The target was a thioesterase family protein from Streptomyces, or possibly a single domain of it. The site centered on an exposed strand near its N-terminus, along with neighboring helices and loops, and the binder was a nanobody.

Target sequence: MNLQVLSRVSSVVTKVFFRSYKVGLSEADFNGHLRSTRYLDYSADVRYAHLVEAGWTLRRITEAGVAPVSTVDELRYLREVNVDETITAAYRLTGASEDGARWQVSVDMTNSDNAVVATVMTTGAWIGLRSRRITAPPTDLAAAVNDLRSDDFVVLENANRPRPPSP

Starting nanobody: QVQLQESGGGSVQAGGSLRLSCVASGSTSRISGTDWYRQAPGKQRELVAGISSDGRTNYGDFVKGRFTISRDNAKNTVYLQMDSLKPEDTAVYYCAAIVLESPTYMYKYWGHGTQVTVSS

Predicted structure:
Amino acid sequence: MNLQVLSRVSSVVTKVFFRSYKVGLSEADFNGHLRSTRYLDYSADVRYAHLVEAGWTLRRITEAGVAPVSTVDELRYLREVNVDETITAAYRLTGASEDGARWQVSVDMTNSDNAVVATVMTTGAWIGLRSRRITAPPTDLAAAVNDLRSDDFVVLENANRPRPPSP
Amino acid sequence: QVQLQESGGGSVQAGGSLRLSCVASGSTSRISGTDWYRQAPGKQRELVAGISSDGRTNYGDFVKGRFTISRDNAKNTVYLQMDSLKPEDTAVYYCAAIVLESPTYMYKYWGHGTQVTVSS
Repeated sequence: MNLQVLSRVSSVVTKVFFRSYKVGLSEADFNGHLRSTRYLDYSADVRYAHLVEAGWTLRRITEAGVAPVSTVDELRYLREVNVDETITAAYRLTGASEDGARWQVSVDMTNSDNAVVATVMTTGAWIGLRSRRITAPPTDLAAAVNDLRSDDFVVLENANRPRPPSP
Repeated sequence: QVQLQESGGGSVQAGGSLRLSCVASGSTSRISGTDWYRQAPGKQRELVAGISSDGRTNYGDFVKGRFTISRDNAKNTVYLQMDSLKPEDTAVYYCAAIVLESPTYMYKYWGHGTQVTVSS
């Protein structure tokens, strides 16, 4: 066995999409800290910004007959953020079903000292606008989102199992 | 392309010290920061410490002043000095280099990891 081959486990390379947000006075609570709901807004904004940068505007998504729906948001509030601080939101795909219809994402938010101030983990699915059922997004949209797979990515269970009839 | 090589792991008794090294090669001038992460069996990978290209540092809360990250630019090496080690510090330690590709994308390059084991 070549020990050099064993010690040279190939580097894992991950691609991360990010945006930065400056906290303005209008975004602060009574104590001068960023309001808790603003973390969810940044999380949603960075995810949409990625789709737009990949060529998937709201109009194009709607024309494809699908929409993303969030079912769970888990916010962990780790450090206070003050007015005039800049927050960097780093978006990664932590799970998806094989067809991309179900997804799980994480957004880590850091301050200018690179300390994590909050995390938002969001679980959701794509739905068909006419059918109102879980529906795979276009393959090139799914490919763009899959470009951001995290090192801890997991495959989610496929959602397209037939439902039994109601009693 | 950036390649990373960790070294300095090993076994030590509680209260002891270890110094990890992360040597970078390839396109090292493009590195904007270097982080140390750790992962214990059955747990998610967590940030231990980071150092930016401008020298700013940050630490995970569990560090509580026990670890120090530093950089030697001449050797393209980032160090993690770990003092007052506890059994709960047992994990595989990974270094990661951050390269900004654009105003909105970054690549994170990972090393292969080095084992740290702290016995009671």

All structures here were computed, and every effect on binding is a prediction drawn from the modelled interface rather than a measurement. Residues are numbered sequentially along each chain, without an antibody numbering scheme.

In the starting model, the nanobody's CDR3 loop lay alongside the target's strand. Binder residues Thr104, Met106, Lys108 and Trp110 made backbone hydrogen bonds to the target's Phe18, Val16, Thr14 and Val12, respectively, as neighboring strands do in a beta sheet. Farther out, the binder's framework residues Arg45 and Asp61 formed salt bridges with the target's Asp151 and Arg79. Each new design was built from the best so far, the baseline, and compared with it.

E101D with Y107G, both in CDR3: probably a far worse binder. The binder's Glu101 had only grazed the target's Lys15, while its Tyr107 had rested against Val13 and Lys15. The new design could not be placed on the target with confidence. Glycine removes a side chain and loosens the backbone, which may have unsettled the strand pairing, but the substitutions could not be judged separately.

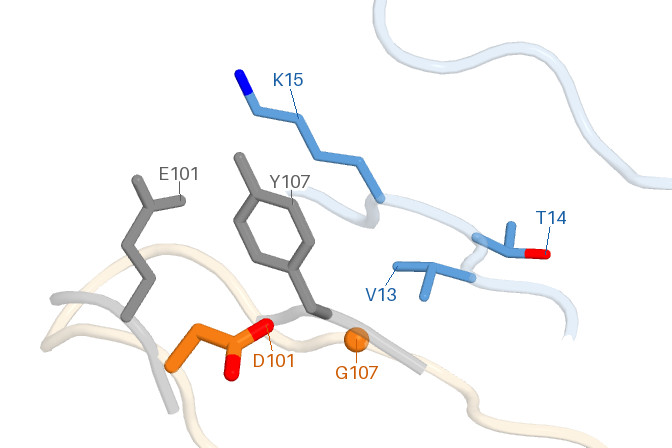
Y107G and E101D near the target's Val13, Thr14 and Lys15, with old side chains in gray, new ones in orange and target residues in blue. Only one of the repeated predictions is pictured each time, with dashes for its possible hydrogen bonds; only those that persist from model to model count as bonds in the text.

The binder bearing T104S and M106Y was predicted to stick to the target better than the baseline. At CDR3 position 104, serine kept threonine's backbone bond, its packing on the target's Phe17 and its hydrogen bond to Glu53, and added a hydrogen bond to Arg19. Tyr106 covered the target's Val16 and Phe18 as methionine had. The extra bond or the broader aromatic surface could explain the gain, and both substitutions were carried forward.

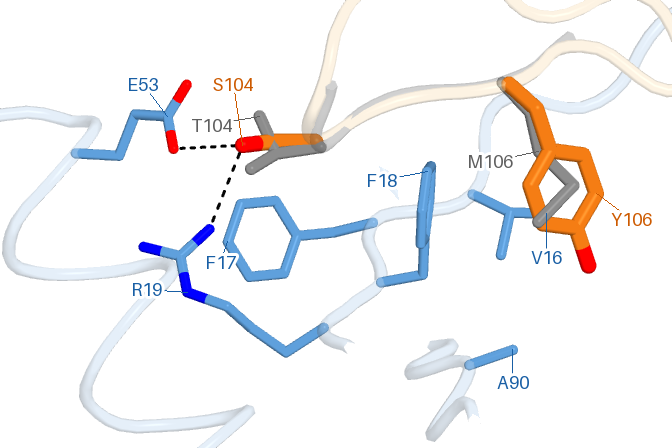
T104S and M106Y with the target's Val16, Phe17, Phe18, Arg19 and Glu53.

Introduced into the baseline, S104I and Y105F produced no net change in predicted binding. Ile104 gave up serine's hydrogen bonds to the target's Arg19 and Glu53, packing against Glu53 instead. Phe105 lost tyrosine's contact with Glu53 but still lay against the target's Lys15, Phe17, His50 and Leu148. Neither hydroxyl seemed essential, though added packing may have offset their loss. The baseline stayed.

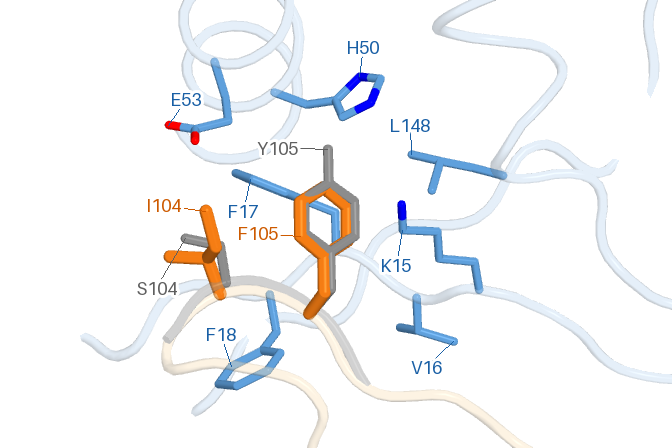
Y105F and S104I among the target's Lys15, Phe17, His50, Glu53 and Leu148.

K108I, in CDR3: probably a far better binder. Lysine had offered only its backbone bond to the target's Thr14. Isoleucine kept that bond and packed against Thr14 and Val16, while the binder's Trp110 gained a hydrogen bond to Thr14. A branched, strand-favoring side chain plausibly suited this spot, and removing a positive charge beside a strand carrying Lys15 may also have helped. This design became the baseline.

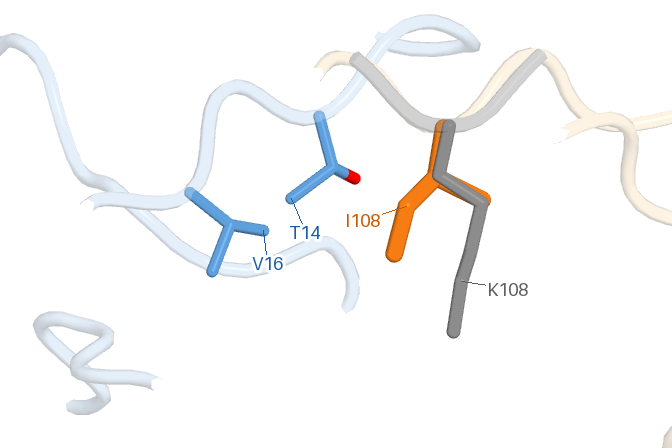
K108I beside the target's Thr14 and Val16.

The binder bearing Y105V and Y107E was expected to hold the target less well than the baseline. The binder's Tyr105 had reached the target's Lys15, Phe17, His50, Glu53 and Leu148, whereas valine reached only Lys15. Glu107 preserved tyrosine's packing on Val13 and Lys15, and the binder's Trp110 picked up a backbone bond to Ser11. Losing the ring that spanned strand and helices was the likelier cause, although it was not tested alone.

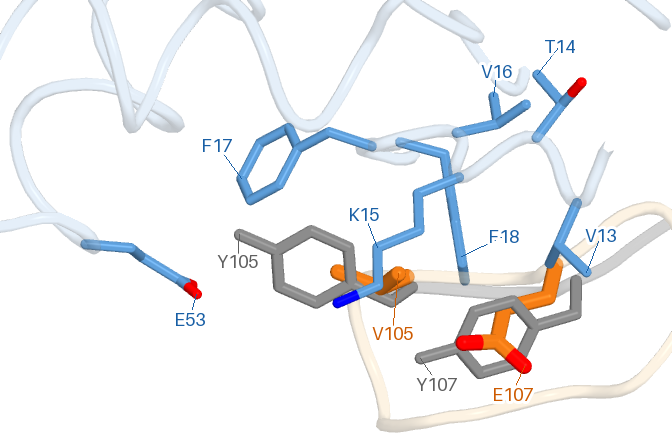
Y105V and Y107E with the target's Val13, Lys15, Phe17 and Glu53.

Made in the baseline, L100I and Y107Q produced a predicted loss in binding. Leu100 in CDR3 had leaned on the target's Phe18, but isoleucine, which branches closer to the backbone, found no lasting contact. Gln107 stayed against the target's Val13 and let go of Lys15. Either loss of packing could have mattered.

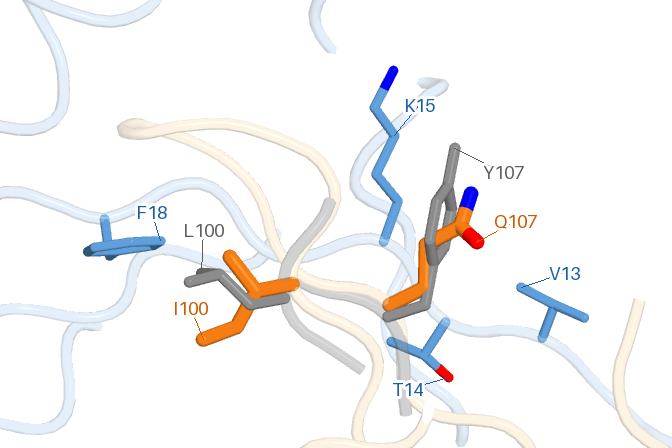
Y107Q and L100I near the target's Val13, Lys15 and Phe18.

G33R with L100Y: probably a better binder. Gly33 in CDR1 had made no stable contact, and arginine reached across to pack on the target's Asn114. Tyr100 took over leucine's place against the target's Phe18, putting ring against ring. The new contact and the aromatic pairing were both plausible contributors, and the two substitutions entered the baseline together.

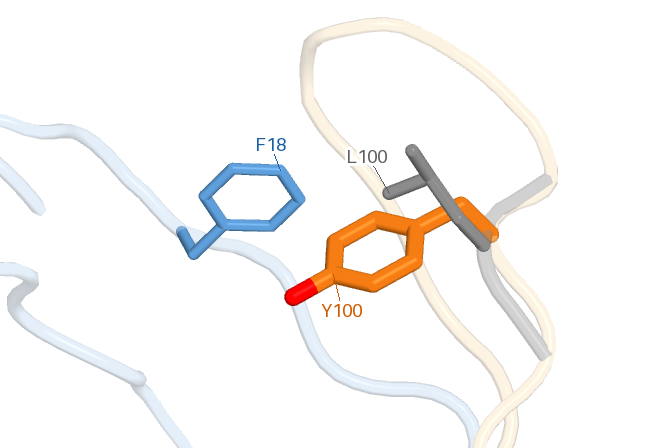
L100Y against the target's Phe18.

The binder bearing D35H was predicted to stick about as well as the baseline. Asp35 in CDR1 had just brushed the target's Asn114, and histidine made no sustained contact. There was apparently little to lose here, and the substitution was not kept.

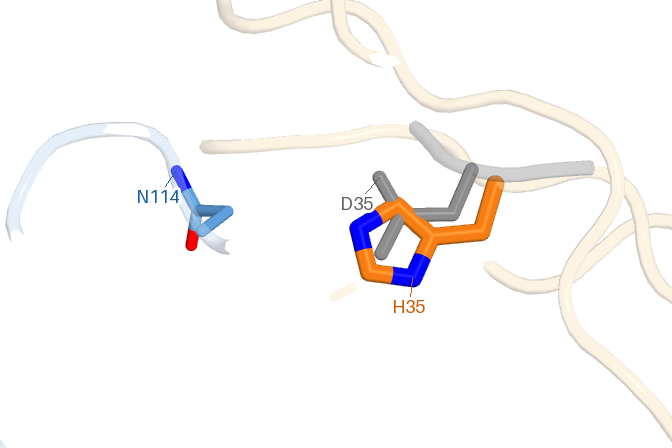
D35H near the target's Asn114.

Introduced into the baseline, Y106R produced a loss in computed binding. Arginine retained the backbone bond to the target's Val16 and the packing on Val16 and Phe18, and the binder's Tyr105 even gained contact with Glu53. The contacts alone did not explain the decline. A flexible, charged side chain may simply have been a poorer cover than a ring for this hydrophobic patch.

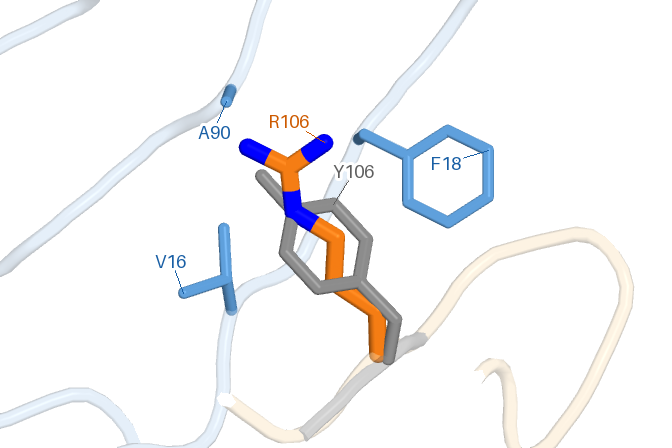
Y106R over the target's Val16, Phe18 and Ala90.

Y107T with Y109W: probably a neutral change. Thr107 touched the target's Val13 and Lys15 just as tyrosine had, and Trp109, at the end of CDR3, took over the packing on Val13. Neither the smaller side chain nor the larger one changed partners, and the baseline stood.

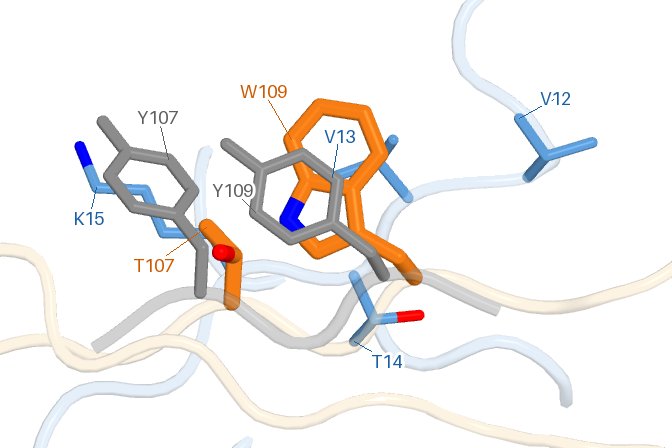
Y107T and Y109W along the target's Val12, Val13, Thr14 and Lys15.

The binder bearing D35E and Y109I was expected to bind on a par with the baseline. Glu35 lost aspartate's faint contact with the target's Asn114. Ile109 only skimmed the target's Val12 and Val13, where tyrosine had packed on Val13. That suggested the ring at 109 carried little of the interface. Neither substitution was retained.

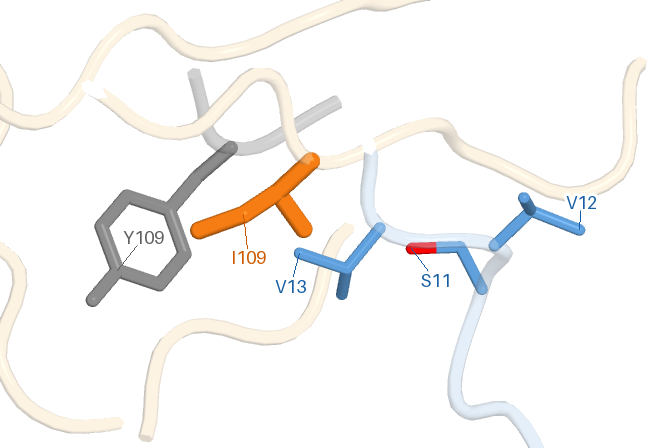
Y109I near the target's Ser11, Val12 and Val13.

Added to the baseline, Y106F and Y107L left predicted binding about where it was. Phe106 kept tyrosine's backbone bond and its packing on the target's Val16 and Phe18, and also reached Ala90. Leu107 maintained the contacts with Val13 and Lys15. The ring at 106 appeared to matter more than its hydroxyl, but the baseline was not displaced.

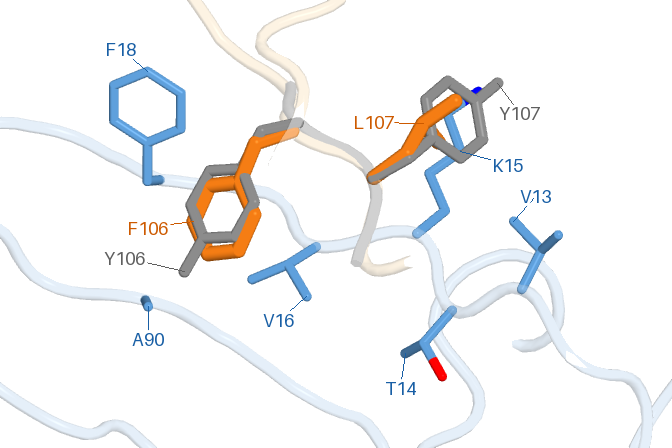
Y106F and Y107L with the target's Val13, Lys15, Val16, Phe18 and Ala90.

Y107D alone: probably neutral, and not carried forward. Aspartate still packed on the target's Val13 but lost tyrosine's contact with Lys15, forming no salt bridge despite the opposite charges. This tolerance suggested that the earlier losses with Y107E and Y107Q owed more to their companion substitutions at 105 and 100.

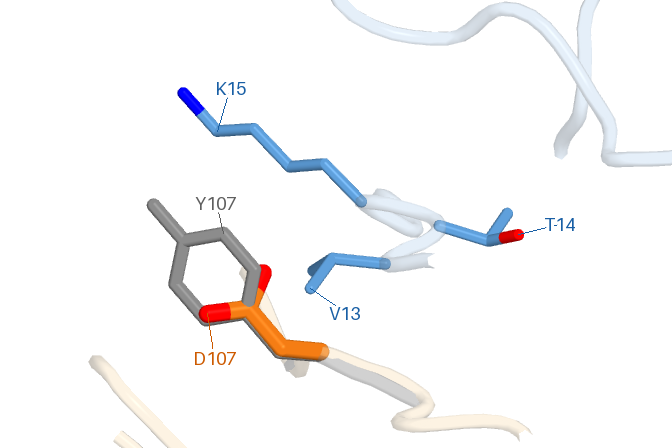
Y107D beside the target's Val13, Thr14 and Lys15.

The binder bearing R56P and Y107G was predicted to stick less well than the baseline. Arg56 in CDR2 had by then only a glancing contact with the target's Ser112, and proline had none that persisted. Gly107 lost the packing on Val13 and Lys15 and merely grazed Thr14. New backbone bonds from the binder's Leu4 and Trp110 to the target's Ser11 did not compensate. Glycine may again have weakened the strand, though proline could also have strained CDR2.

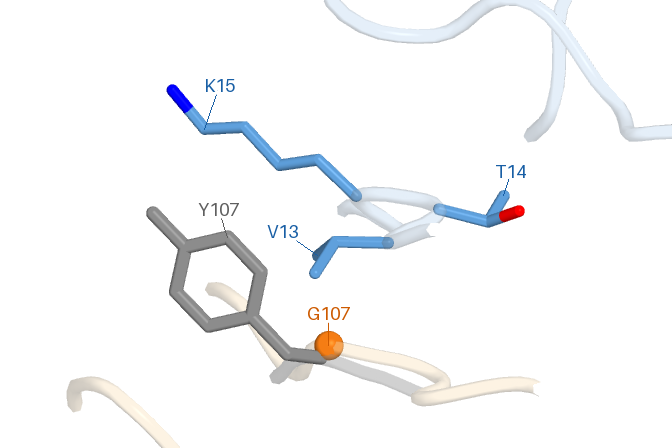
Y107G beside the target's Val13, Thr14 and Lys15.

Introduced into the baseline, I98R and I108D produced no net change in predicted binding, and neither was kept. Ile98 in CDR3 had no regular partner, and arginine brought a like charge close to the target's Arg92. Asp108 held the backbone bond to Thr14 but lost isoleucine's packing on Thr14 and Val16. The contacts did not account for this tolerance. It hinted that the gain from K108I came partly from removing lysine, rather than from packing alone.

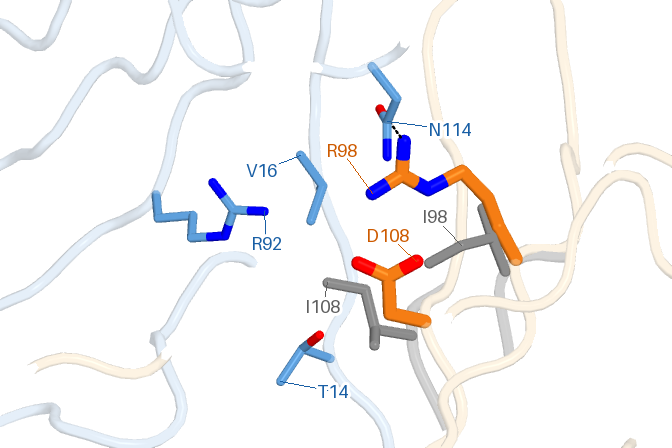
I108D and I98R with the target's Thr14, Val16, Arg92 and Asn114.

D35I with Y106D: probably a far worse binder. No reliable arrangement of the complex emerged. Asp35 had scarcely met the target's Asn114 and had tolerated other replacements, whereas Tyr106 had covered Val16 and Phe18. A short, charged side chain on that hydrophobic patch was the stronger suspect, though isoleucine at 35 could not be ruled out.

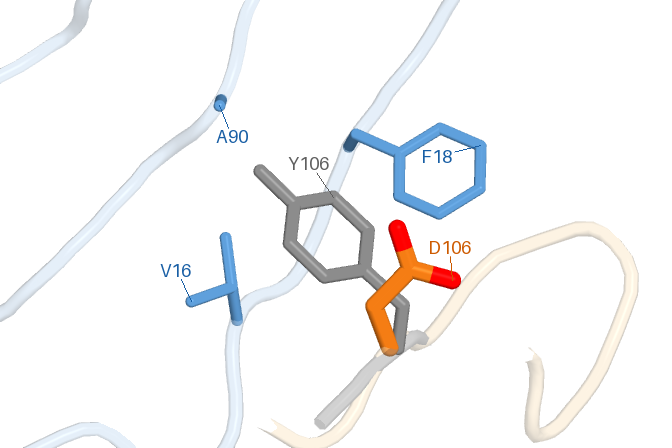
Y106D by the target's Val16, Phe18 and Ala90.

The best design overall combined G33R, L100Y, T104S, M106Y and K108I. It had a confidently modelled interface and was predicted to bind far better than the starting nanobody.

Final nanobody: QVQLQESGGGSVQAGGSLRLSCVASGSTSRISRTDWYRQAPGKQRELVAGISSDGRTNYGDFVKGRFTISRDNAKNTVYLQMDSLKPEDTAVYYCAAIVYESPSYYYIYWGHGTQVTVSS

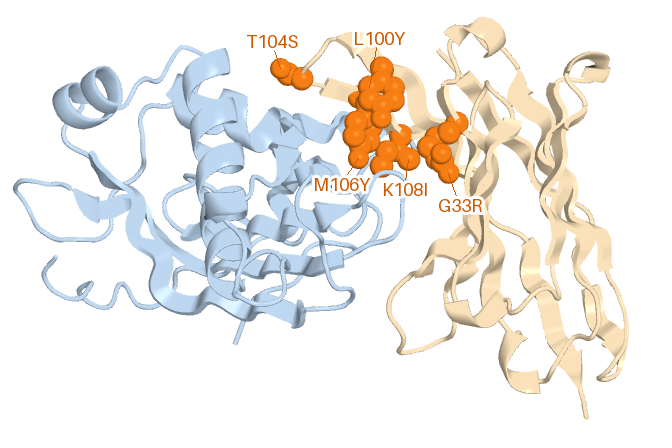
The final complex, with the target in pale blue, the binder in pale orange and side chains that differ from the start as orange spheres.

The predictions favored a binder that paired its backbone, through positions 104, 106, 108 and 110, with the target's strand from Val12 to Phe18, flanked by the framework salt bridges to Asp151 and Arg79. They favored aromatic rings at binder position 105, between the target's Phe17, His50 and Leu148, and at 106, over Val16 and Phe18. The clearest single preference was isoleucine over lysine at 108. Serine at 104, tyrosine at 100 and arginine at 33 belonged to improved designs, though none was tested alone.

Binder positions 35, 107 and 109 accepted varied side chains. The choices to avoid, on these predictions, were lysine at 108 and a charge at 106, and, less certainly because they came with other substitutions, a small side chain at 105, isoleucine at 100, proline at 56 and glycine at 107.